The surface we are looking at belongs to an HD domain-containing protein from a Chloroflexota bacterium. It combines a helical face, where small and nonpolar side chains lie among polar and charged ones, with a loop region carrying aspartates, a phenylalanine and an arginine. Covering it is a helical minibinder of 67 residues.

Here is the target: MAREILGGFQLPDGVVRHSEGVHRVAAEAARLVSEAGIPLDRQLVESAALLHDIDKLEVRDRPAEHGLRGAVLLEQLGHPELAMPVASHPVSCLLDDDRFPRGWPSVLVAVADRHVAQCFLTVDERLDDMARRHPEYRGPIEAARRPARALAAQVAEAVGLEPPELVERLRAAWERGA

And here is the starting binder: VAEDELASMSPEEFARLVERFARNGLLSVESAKRYLAAYLRRFGGRDPESVRRIEEAVARLEERARR

Backbone model:
Amino acid sequence: MAREILGGFQLPDGVVRHSEGVHRVAAEAARLVSEAGIPLDRQLVESAALLHDIDKLEVRDRPAEHGLRGAVLLEQLGHPELAMPVASHPVSCLLDDDRFPRGWPSVLVAVADRHVAQCFLTVDERLDDMARRHPEYRGPIEAARRPARALAAQVAEAVGLEPPELVERLRAAWERGA
Amino acid sequence: VAEDELASMSPEEFARLVERFARNGLLSVESAKRYLAAYLRRFGGRDPESVRRIEEAVARLEERARR
């Protein structure tokens, strides 16, 4: 289902590869959270991660709409359960109480996206890469850096790992599918 | 853990993130109490509003755990 939807948007290969990487990392994070005894719909996390960038071409010149437009598209496709994790995944959402990720599926998609560009990265490396590619967003990216680190560290806390240990588990998951 | 990543924050930033984590379903009662203790080690009672925000987050999680 999710892969069929992704294919229907005919996104550039780079966006598809990125989305597949985020999917692998989010799937491992979801597995760890579930094993820690936290109730979680793992398939929901995996689907939202794979589809989190379906709006990428449409909102290319309207970046403030990224995520929100993707959520609307998923609602229109009959998958409203995927809307919130997609809507709240952009890093700027961490600066806004009304947009902050709510619930584990939304958090795991956001944290997975903070670890993947075209390859696996740490949160800091990912934010540095984003700032290099989009200098106009340097201010908001820097404002979101501390909340982004803290959110990823809270995932580690929840699964009983130190933050570097979580990073290595997520990296290994990304590498196994590469 | 997460409290180490919050170490460089102002009292208001620290409390806001803890409140956000709690409100968005990301904390156990024990995690929230660890954050309160970490706040007090770093800031003491200096910003009473920030202390109150974290204490309220702990209390809400305790209430939910009793259900």

All structures and binding outcomes here are computed, and none has been checked by experiment. Each variant makes substitutions in the best binder so far, which we call the template, and is compared with it.

## Variant 1: S8D

S8D gives a predicted gain. In the loop after the binder's first helix, serine hydrogen-bonds to target R146 through both backbone and side chain. Aspartate keeps only the backbone bond. A negative charge near arginine may help, although no salt bridge appears, and contacts also shift elsewhere, with binder A2 now meeting target P163. We carry S8D forward.

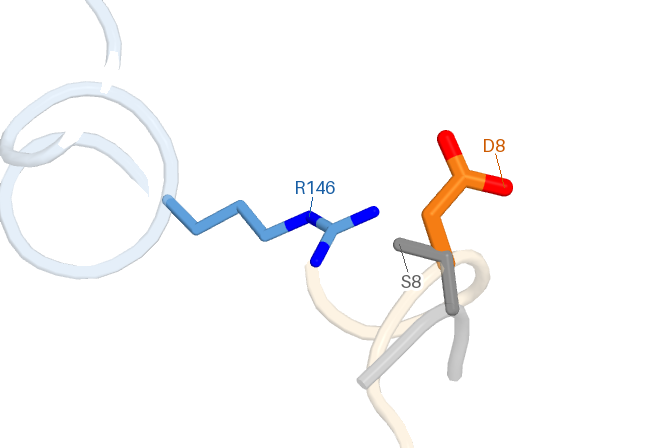
S8D is shown beside target R146, with the old side chain in gray, the new one in orange and the target in blue. Here and below, any dashes link polar atoms that lie close in one sampled model; the text follows the consensus of the predictions, so the two can differ.

## Variant 2: F21R/L26K

F21R/L26K is predicted to bind far worse. In the template, F21 on helix 2 nestles among target F100, A150, L151 and Q154, while L26 in the following loop covers target G103, W104 and V107. The variant cannot be placed reliably. Burying positive charges in this largely nonpolar patch is probably costly, but we cannot divide the blame.

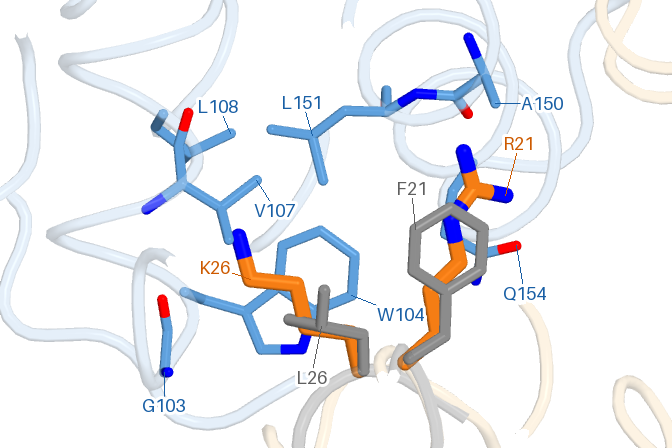
F21R/L26K is overlaid on the template's pose, near target W104, V107, A150, L151 and Q154.

## Variant 3: M9Q/R20Y

With M9Q/R20Y we get a large predicted loss, and no dependable bound structure. The binder's loop residue M9 had rested against target R146. Its R20, on helix 2, had formed a salt bridge with target D97, hydrogen-bonded to the L94 backbone and lain against F100. Tyrosine cannot supply that charge, a plausible cause, though M9Q may contribute.

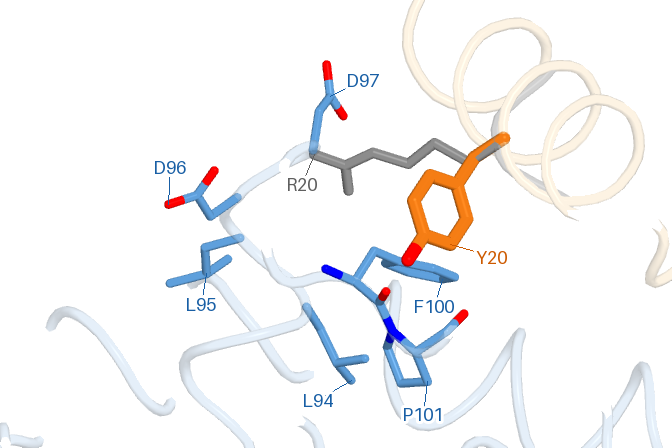
R20Y is superimposed on the template's pose, with target L94, L95, D97 and F100.

## Variant 4: E5D/Y35N

E5D/Y35N is predicted to be strongly deleterious. On the template's first helix, E5 touches target A153 and P163; on its third, Y35 both leans on target Q154 and hydrogen-bonds to it. Both replacements are shorter and may fail to reach, but the variant's placement is too uncertain to tell.

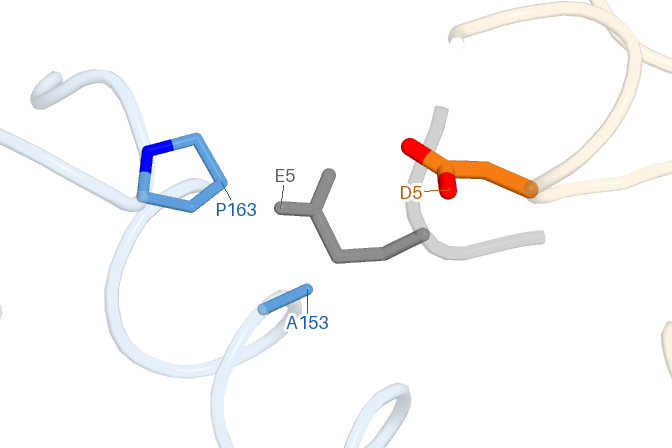
E5D appears in the template's pose beside target A153 and P163.

## Variant 5: N24D

N24D alone produces a large predicted loss. Binder N24, at the end of helix 2, sits against target F100 and R102 and shares a backbone hydrogen bond with G103. Aspartate is almost the same shape, yet no convincing complex emerges. The likely problem is charge, since a carboxylate pressed against this loop would have to shed water.

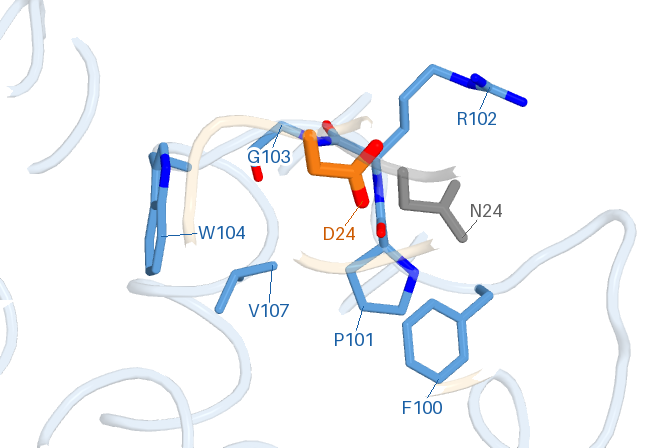
N24D is laid onto the template's pose, alongside target F100, P101, R102 and G103.

## Variant 6: R23Q

R23Q is predicted to bind worse. From binder helix 2, R23 makes a salt bridge with target D97 and a backbone hydrogen bond to R102. Glutamine loses both and only grazes R102. Binder N24 also trades its contact with target F100 for a hydrogen bond to the P101 backbone. The missing charge pair seems the simplest explanation.

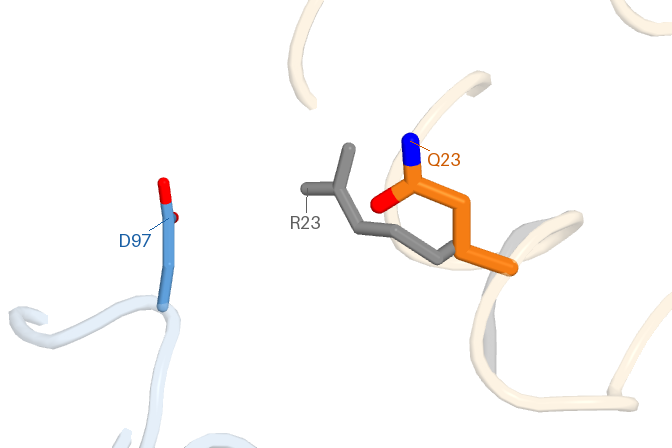
R23Q is shown with target D97.

## Variant 7: R20Y/R34H

For R20Y/R34H, the predicted loss is large, and the binding mode is unresolved. Each substitution removes a salt-bridging arginine from the binder: R20 had paired with target D97, and R34, on helix 3, with target E157. Both variants containing R20Y fare badly, which casts suspicion on it, although neither tests it alone.

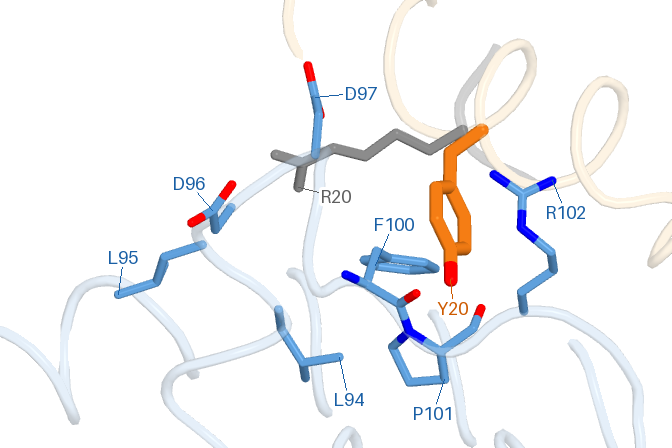
R20Y is overlaid on the template's pose, facing target L94, D97, F100 and R102.

## Variant 8: N24F

N24F is predicted to be deleterious. The binder keeps its contacts with target F100 and R102 and its backbone bond to G103, and the new ring also reaches D97. The contacts alone do not explain the loss. Perhaps a bulky nonpolar group crowds the aspartate that the binder's arginines use.

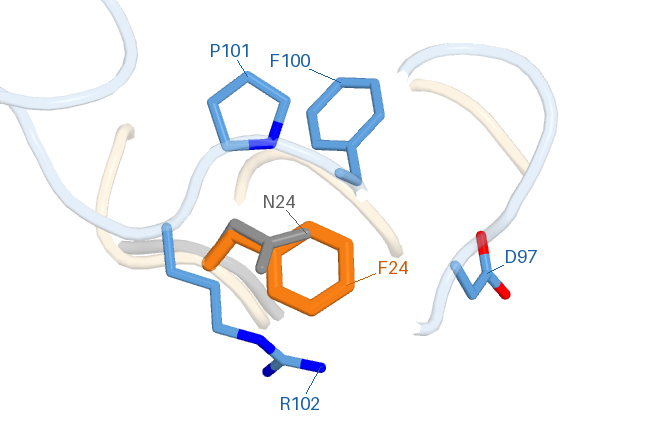
N24F is drawn among target D97, F100, P101 and R102.

## Variant 9: F21I/S31N

F21I/S31N brings a steep predicted loss, leaving no trustworthy pose. Binder S31, on helix 3, had only brushed target E157, whereas F21 had filled the space among target F100, A150, L151 and Q154. Isoleucine is nonpolar too, so the ring's size and flat shape may matter, though S31N could share responsibility. Our template still carries only S8D.

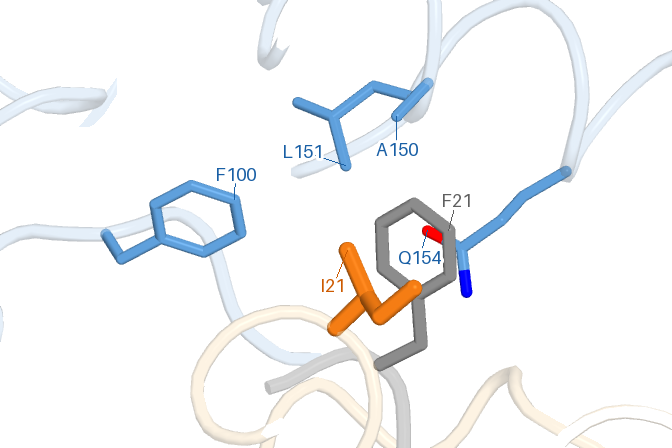
F21I is shown against target F100, A150, L151 and Q154.

## Variant 10: N24A/L26I

N24A/L26I is predicted to bind better. Binder A24 no longer rests on target R102, but retains the F100 contact and the backbone bond to G103. Binder I26 still covers target W104 and V107, gives up G103, and lies against Q154 without the earlier backbone hydrogen bond.

A small neutral residue at 24 may suit a site where aspartate and phenylalanine do poorly, or the branched isoleucine may fit its patch better. We cannot separate these effects, and both substitutions enter the template.

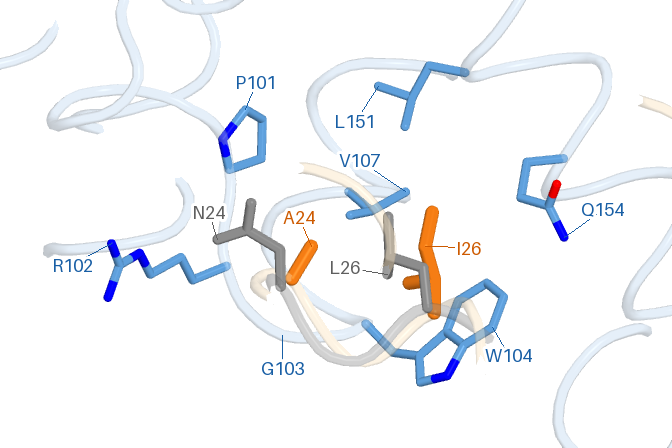
N24A/L26I is shown with target R102, G103, W104, V107 and Q154.

## Variant 11: L17T/A57V

L17T/A57V yields a large predicted gain. On binder helix 2, L17 had contacted target P147, while threonine merely skims A150. Position 57, on helix 4, has no lasting target contact before or after. Elsewhere, binder V1 and I26 gain backbone hydrogen bonds to target E162 and Q154, respectively, while A2 and A24 lose some packing.

These contacts do not readily explain so large a change. The smaller threonine might let the binder settle differently, or valine might support its fold. This variant becomes the template.

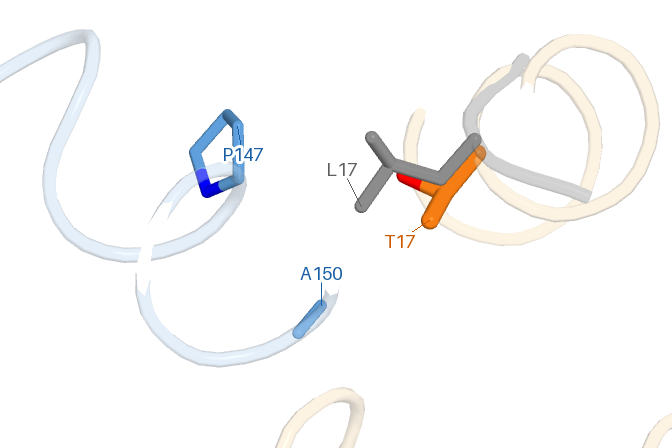
L17T is drawn next to target P147 and A150.

## Variant 12: L6V/T17Y

L6V/T17Y is predicted to bind much worse. On binder helix 1, L6 had rested on target A150, which the shorter valine hardly reaches. Binder Y17 makes more contact than threonine, meeting target F100 and P147 and hydrogen-bonding to the L94 backbone. Yet the binder's N-terminal contacts rearrange, and V1 loses its bond to target E162. Extra bulk at 17, poorer packing at 6, or both may unsettle the fit.

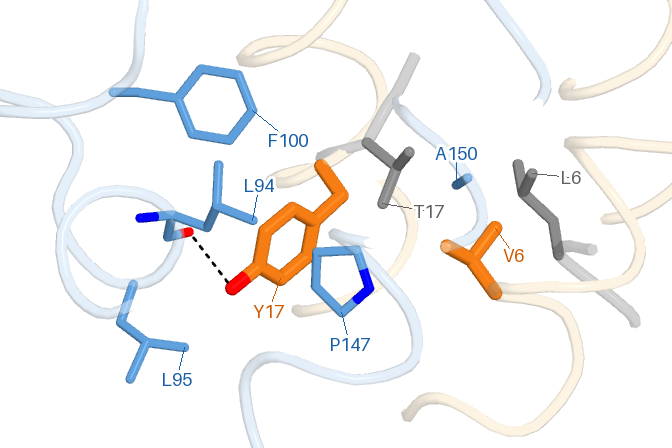
L6V/T17Y appears with target L94, F100, P147 and A150.

## Variant 13: T17E/I26M

T17E/I26M comes with a large predicted loss. Binder E17 only lightly touches target F100 and P147, neither of which can balance its charge. Binder M26 spreads farther than isoleucine, adding target L151 and V155, but lacks the backbone bond to Q154. Hydrogen bonds from binder V1 and S31 to the target also disappear. Broader nonpolar contact apparently does not offset these changes.

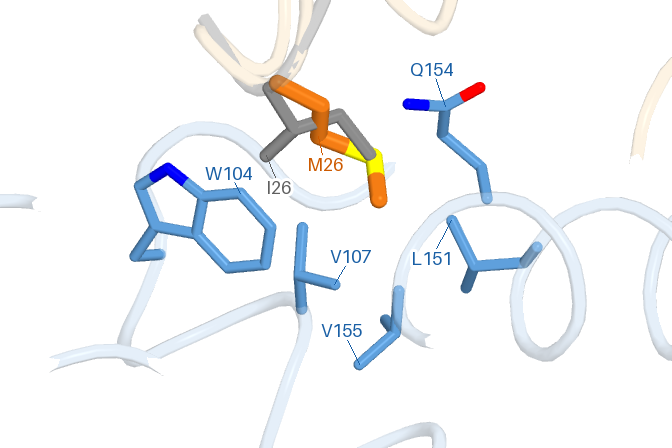
I26M is shown among target W104, V107, L151, Q154 and V155.

## Variant 14: R23Y/L27Q

The pair R23Y/L27Q is predicted to be deleterious. Binder Y23 lies against target R102, removing a close approach of positive charges but sacrificing the salt bridge to D97. Loop position 27 has only marginal contact with target Q154 either way, and binder F21 loses touch with target F100. Together with R23Q, this suggests that the salt bridge is worth the nearby repulsion.

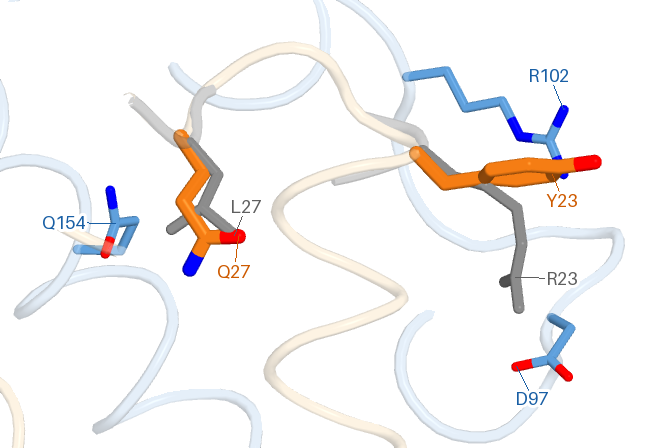
R23Y/L27Q is drawn with target D97, R102 and Q154.

## Variant 15: E5L/A38E

E5L/A38E results in a predicted loss. Binder E5 had lain along target R149 and A153, whereas leucine scarcely meets A153, and nearby binder residues V1 and A2 lose contacts too. Position 38, on helix 3, makes no persistent target contact in either form. Glutamate at 5 may better suit the target's arginine, although an indirect effect of A38E remains possible. The template stays unchanged.

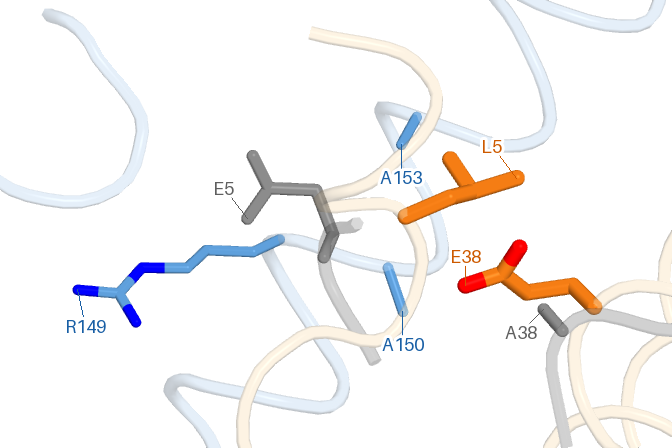
E5L/A38E is shown with target R149, A150 and A153.

## What this target asks of a binder

The best design overall is variant 11, which carries S8D/L17T/N24A/L26I/A57V. Its interface is confidently modelled, and it is predicted to bind far better than the start.

Here is its sequence: VAEDELADMSPEEFARTVERFARAGILSVESAKRYLAAYLRRFGGRDPESVRRIEEVVARLEERARR

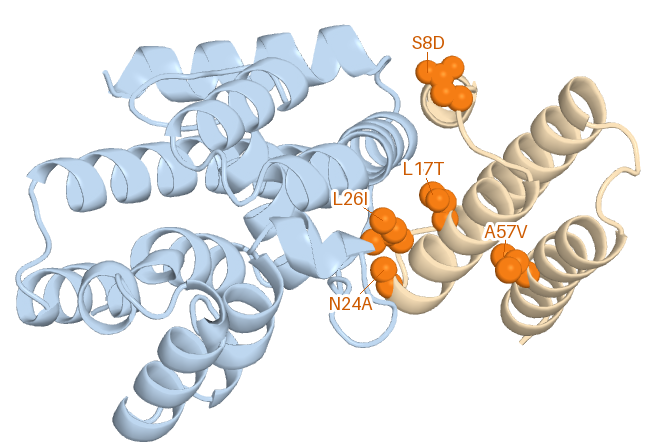
The final complex shows the target in pale blue and the binder in pale orange, with the S8D/L17T/N24A/L26I/A57V side chains as orange spheres.

The predictions favor a nonpolar center, with the binder's aromatic F21 against target F100, A150 and L151, and its branched I26 over target W104 and V107. Beside that center, they favor arginines at binder positions 20 and 23, both paired with target D97. Position 24 does best small and neutral, with its backbone bonded to target G103, and position 17 does best with a compact residue such as threonine.

Along the target's helical face, the favored binder keeps E5 against target R149 and A153, L6 on A150, and M9 and the acidic E13 at R146, with aspartate at binder position 8. Binder Y35 and S31 supply hydrogen bonds to target Q154 and E157, respectively.

The predictions argue against charge in the nonpolar center, an acid or a large ring at 17 or 24, removing the arginines that meet target D97, and shortening binder residues 5, 6 or 35. Many of these preferences rest on paired substitutions and remain inferences. Finally, added contacts are a poor guide here, since several variants with a farther-reaching side chain are predicted to bind worse.